Q: Here are a YdcF family protein from Alphaproteobacteria and a 63-residue minibinder designed against it.

Target: MGMLNFMDFGKSKKDDNPFPADRLAPADIALVFGMNSPQRPASHAINLWRQGYVNRLLFTGGFNHQLGAVEAEVMAETARYADIPEDAILIEPNACNTDQNAEFSAQLLAQYPSAPRLLIVTIHFHLKRACLAVARWHGPDAVCGWSCYPSCHYTAENWRESARAQQDITNEASKNRRYYAAEELSS

Starting binder: MIEEINIEQLKKLAKNPKYRDKLEEVIKKLESGEIEVAFIDPDKAFLFGEGIRVKLEKKDLKF

Structure prediction before any mutation:
């Protein structure tokens, strides 16, 4: 019974709500996916660390052309300003897409004697693809929970009227079908 | 908890002369779209974002 099955419950069609409910359980590491405004995922993950849900933060994301910087490094700097101890910060600075975020973070974590339990941190509409990528590279049982943050362009109350929200949701559905078709069918 | 801070909240903080110039700069960046979001860490009394770092004092954190 893989993590993907209970993730789909949070996005049930009967809700028709693209905002997954958090699944918070103590985990070893928050795996934090970068994006164009990396202070958003970093801030969310720092809050989870301060609440005791994880012992370490793994920031993953490479050079972002729109940002002009390496996403993972920006997130780590945010965490340092928030007084996250350096030994709680792991950086994967090379990934250029979601699949590589999962692949390269798995390579980084392979140096440890046991596979850590992961809490996924990503923007609300990206959760399914992030979890599919993590299941591919870390194994089907690596994800023990997740916590998502919203977009700054719309809310849970008005997303149906937002062209941006529709584009975000459609793009994810398209990429799930294109890159994770086999995994999506088995979930 | 670190929270997103909006322009209305920033304008309230900017009424304090200690922060007015720095916070007006942040407001202009948000209004222009140069940055999409700013954050406040009330535990560290620290306002931050892309290219934004403003140290505050806890006693002044009233919105």

How does the binder sit?

A: Mostly against target helices. Its N-terminal Met1 and Ile2 lie by the target's Asn47, while its strands present Phe39, Phe46 and Phe48 to a surface running from the target's Gln39 to Tyr81. Binder acids pair with the target's Arg40 and Arg50. All structures and binding changes here are computed by structure prediction, not measured.

Q: What do M1L and D41E do together?

A: Predicted affinity is lower than for the starting design. Binder Met1 rests against the target's Asn47, and Asp41, on the first strand, forms a salt bridge with the target's Arg50. The mutant cannot be placed reliably, and either mutation could be responsible.

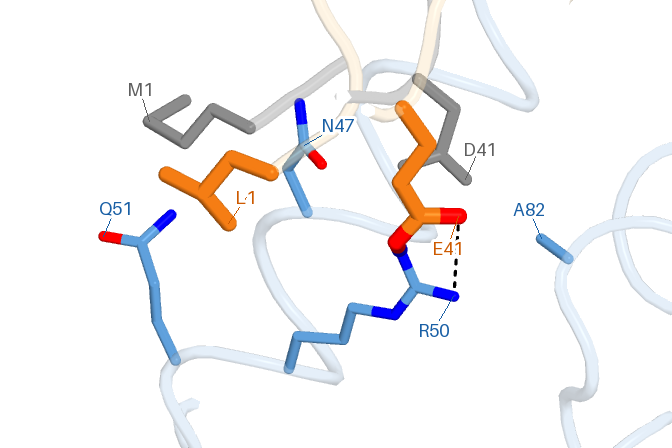
M1L and D41E near target Asn47 and Arg50, with old side chains gray, new ones orange and target residues blue. Only one of the repeated predictions is pictured each time, with dashes for its possible hydrogen bonds; the text goes by what most predictions agree on, which may be fewer bonds.

Q: And D43Q?

A: It is predicted to improve binding greatly, and becomes the running best. Binder Asp43, in a loop, has a salt bridge to the target's Arg50; glutamine lies against that arginine instead. With binder Asp41 already supplying a countercharge, a longer, neutral neighbor may suit better than another acid.

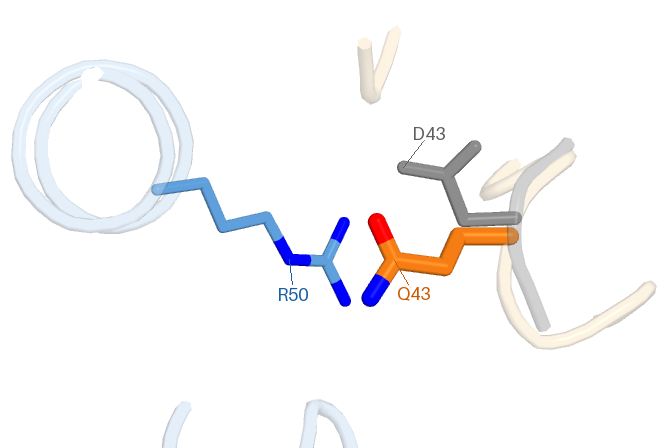
D43Q beside target Arg50.

Q: What about adding K44H and E50T?

A: Predicted affinity is much lower. Binder Lys44 pairs with the target's Asp83, whereas histidine hydrogen-bonds to Asp83 and Arg50. In another binder loop, Glu50 only grazes the target's Gln39 and Leu67, and threonine hydrogen-bonds to Gln39. The lost salt bridge may outweigh these gains, but the mutations cannot be separated.

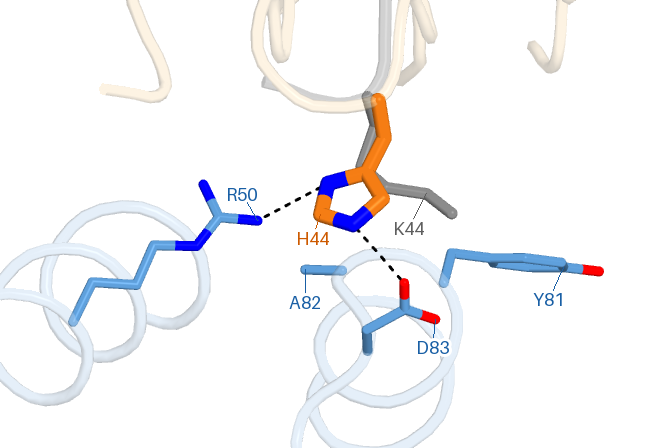
K44H with target Arg50, Ala82 and Asp83.

Q: How does I2W fare?

A: It is predicted to impair binding severely. Binder Ile2 nestles against the target's Ser43 and Ile46, its backbone hydrogen-bonded to Asn47. Tryptophan yields no trustworthy arrangement, perhaps because this spot demands a particular shape.

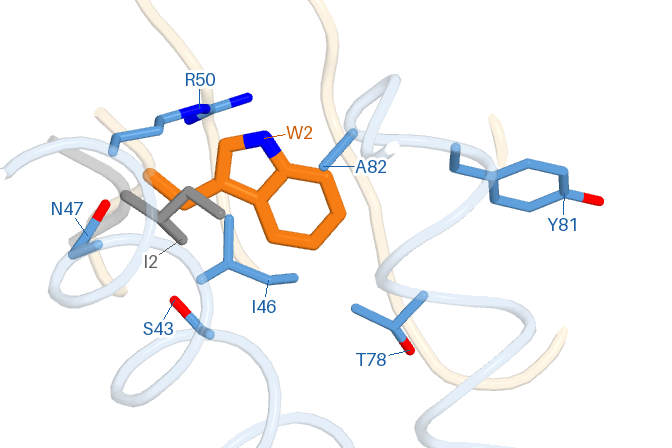
I2W near target Ser43, Ile46 and Asn47.

Q: And K55E?

A: Predicted affinity is lower. Neither lysine nor glutamate at this position on the binder's third strand touches the target consistently, so contacts leave the result unexplained.

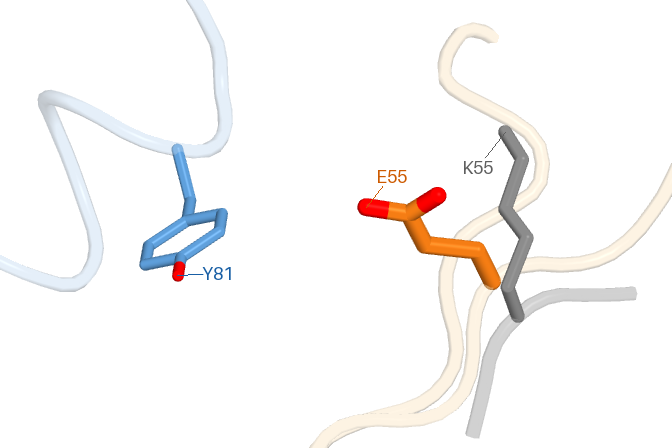
K55E with target Tyr81.

Q: What happens with F48M?

A: The mutation is predicted to impair binding. Binder Phe48, on the second strand, presses against the target's Gln39 and Thr78, which methionine only brushes. Binder Arg53 also trades its salt bridge with target Glu77 for a hydrogen bond to Thr78, and binder Glu50 meets target Ser37. A flat ring probably fills this space better than a flexible chain.

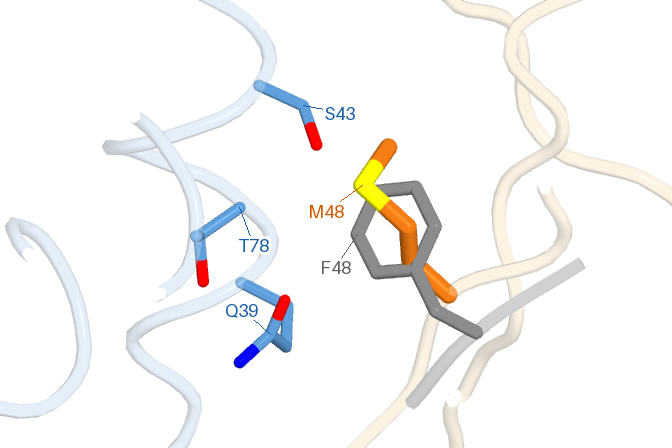
F48M with target Gln39, Ser43 and Thr78.

Q: And F39Y?

A: Predicted affinity is lower here too. Binder Phe39, on the first strand, covers the target's Gln39, Arg40 and Ser43. Tyrosine loses the Ser43 contact, suggesting that its hydroxyl shifts the ring without finding a partner.

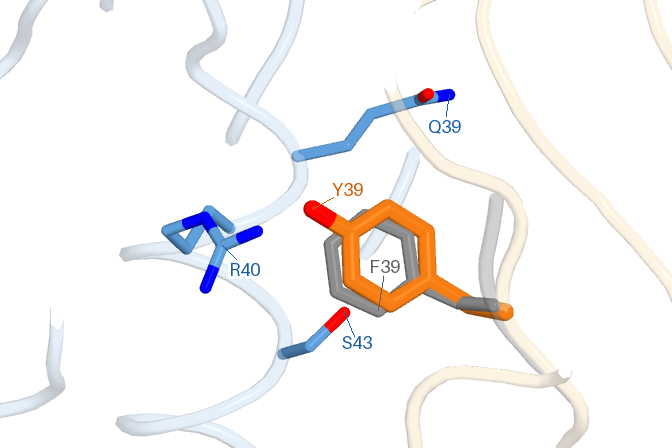
F39Y with target Gln39, Arg40 and Ser43.

Q: What does E4R do?

A: It is predicted to impair binding badly. Binder Glu4, in the N-terminal loop, forms a salt bridge with the target's Arg40. The mutant's placement is uncertain, but swapping attraction for repulsion is a likely cause.

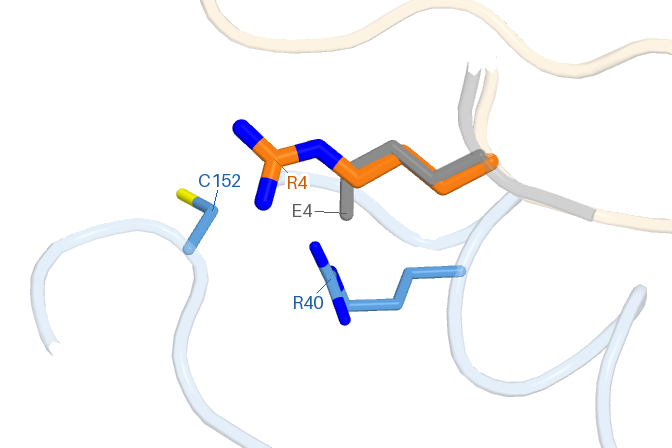
E4R, overlaid on the earlier design's pose, near target Arg40 and Cys152.

Q: How about I2L?

A: Predicted affinity is far lower, and no dependable binding mode emerges. Leucine matches isoleucine in size but branches farther from the backbone. Taken with tryptophan, this suggests that the fit against target Ser43 and Ile46 depends on shape as well as hydrophobicity.

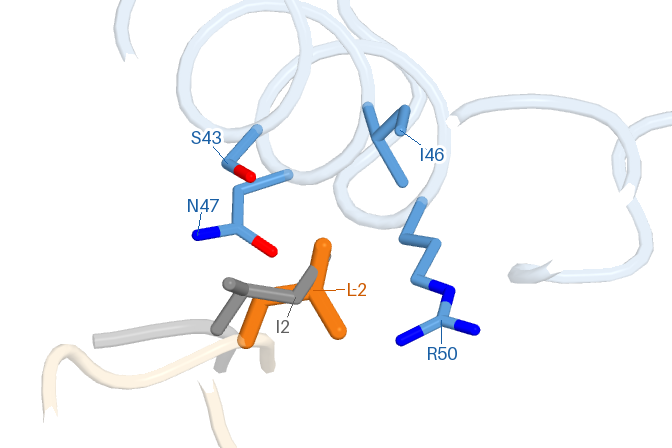
I2L near target Ser43, Ile46 and Asn47.

Q: And M1F?

A: It is predicted to impair binding. Phenylalanine keeps methionine's contact with the target's Asn47 and also reaches Gln51, so lost contacts are not the explanation. A rigid ring may suit these polar residues less well.

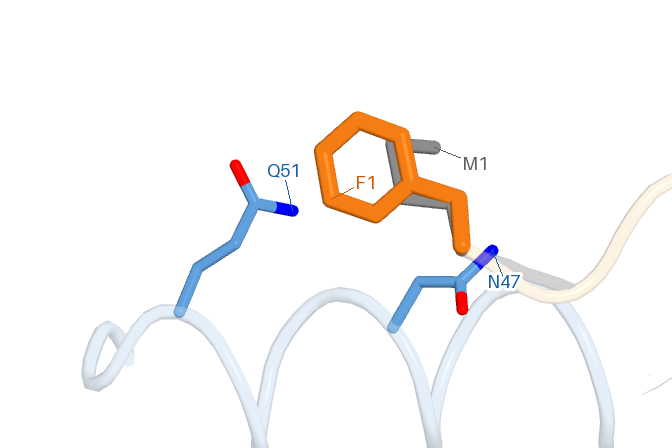
M1F with target Asn47 and Gln51.

Q: What comes of E4A with D41A?

A: Predicted affinity is much lower. The alanines remove the acids that pair with the target's Arg40 and Arg50, and the complex can no longer be modelled with confidence. Those charge pairs probably help anchor the binder, though their separate shares are unknown.

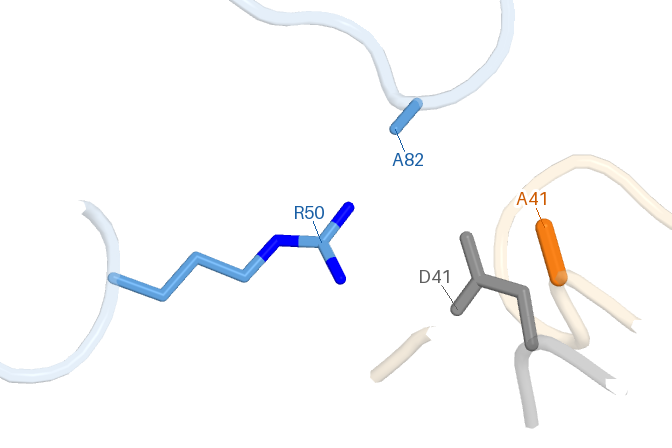
D41A near target Arg50 and Ala82.

Q: And K58E?

A: Predicted affinity is higher, making this mutant, which retains D43Q, the running best. Neither residue at this binder loop position has a lasting target contact. However, binder Glu50 now settles against the target's Ser37, Pro38 and Gln39 and hydrogen-bonds to the Gln39 backbone, so the benefit is probably indirect.

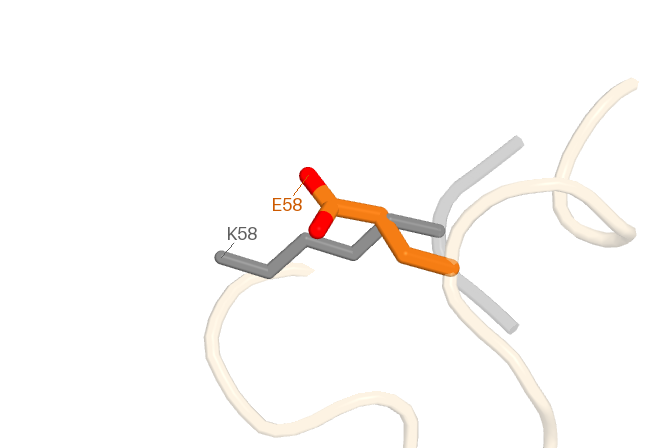
K58E, with no target residue close enough to draw.

Q: What does E50R do on that background?

A: It is predicted to impair binding sharply. Arginine gives up glutamate's contacts with the target's Ser37, Pro38 and Gln39, hydrogen-bonding to the Leu67 backbone instead. An acid plausibly suits the start of this target helix, where exposed backbone NH groups tend to favor negative charge.

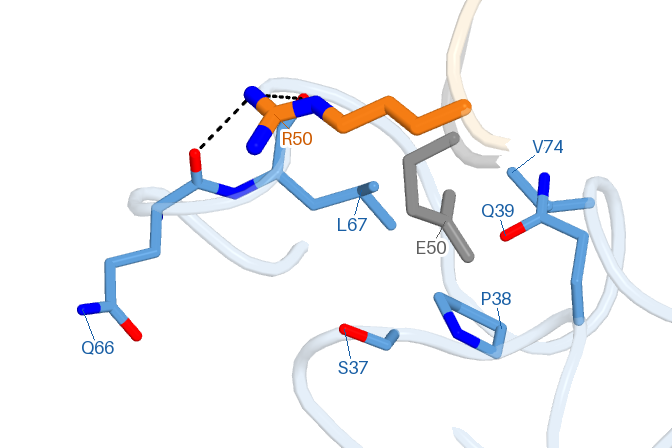
E50R with target Ser37, Pro38, Gln39 and Leu67.

Q: And M1H?

A: Predicted affinity is far lower. Histidine still touches the target's Asn47, but binder Glu50 loses its hold on target Ser37, Pro38 and Gln39. A ring at position 1 may disturb how the binder seats, though the local contacts do not show how.

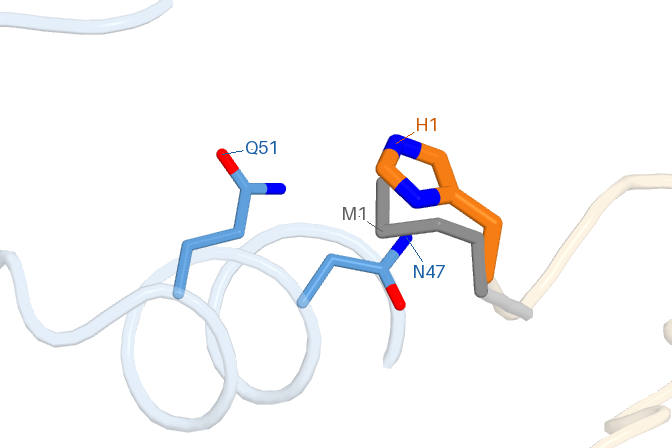
M1H with target Asn47 and Gln51.

Q: How does V37D fare?

A: It is predicted to impair binding strongly. Binder Val37, in the loop before the first strand, leans on the target's Arg40. Aspartate might be expected to suit an arginine, yet the mutant finds no convincing position, leaving the cause unclear.

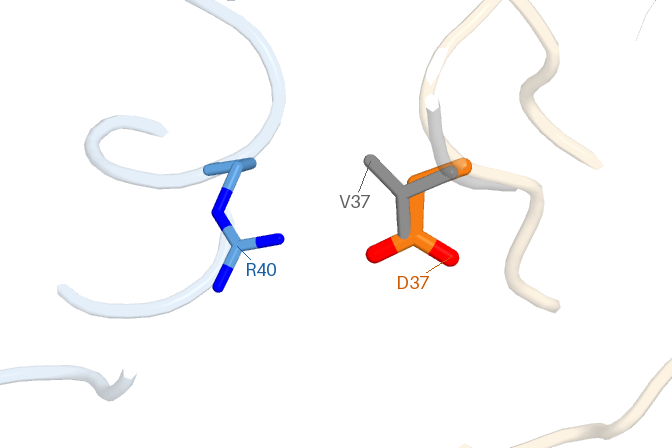
V37D, overlaid on the earlier design's pose, beside target Arg40.

Q: And V37D together with F46Y?

A: The pair is predicted to improve binding and becomes the running best. Binder Asp37 keeps valine's contact with target Arg40 and adds a salt bridge. On the second strand, Tyr46 lies against target Tyr81, as phenylalanine does. Binder Glu50 exchanges its earlier contacts for a hydrogen bond to the side chain of target Gln39. Since V37D alone does poorly, F46Y makes the difference here, although its contacts do not reveal why and its effect alone is unknown.

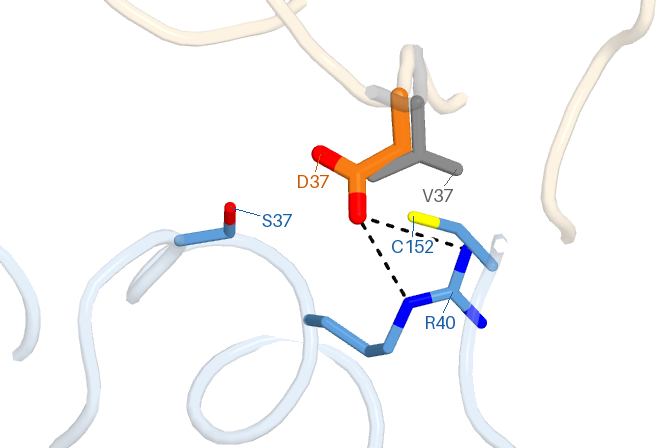
V37D with target Ser37, Arg40 and Cys152.

Q: Which design is best overall?

A: The one carrying V37D, D43Q, F46Y and K58E. Its predicted affinity is much higher than the starting design's, and its interface is modelled confidently.

Final binder: MIEEINIEQLKKLAKNPKYRDKLEEVIKKLESGEIEDAFIDPQKAYLFGEGIRVKLEEKDLKF

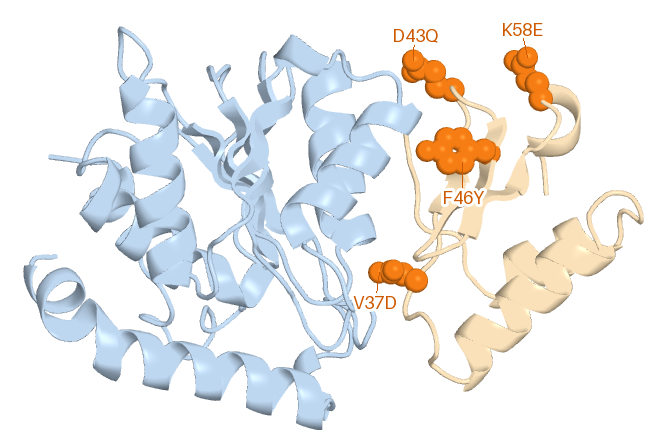
The final complex, target pale blue and binder pale orange, with side chains that differ from the start as orange spheres.

Q: What does this target want from a binder?

A: The predictions favor well-fitted nonpolar side chains along its helices: binder Ile2 against target Ser43 and Ile46, Met1 by Asn47, Phe39 over Gln39, Arg40 and Ser43, and Phe48 against Gln39 and Thr78. An aromatic residue at binder position 46 meets target Tyr81.

Around these, they favor complementary charges: binder Glu4 for target Arg40, binder Asp41 with a neutral Gln43 for target Arg50, and binder Lys44 for target Asp83, though the evidence for Asp41 and Lys44 comes from paired mutations. Binder Glu50 suits the region around target Gln39, and Glu58 appears to help indirectly. Binder Asp37 is favored only alongside Tyr46.

They disfavor arginine at binder positions 4 and 50, phenylalanine or histidine at 1, leucine or tryptophan at 2, tyrosine at 39, methionine at 48 and glutamate at 55. Even conservative swaps at the nonpolar contacts can lower predicted affinity.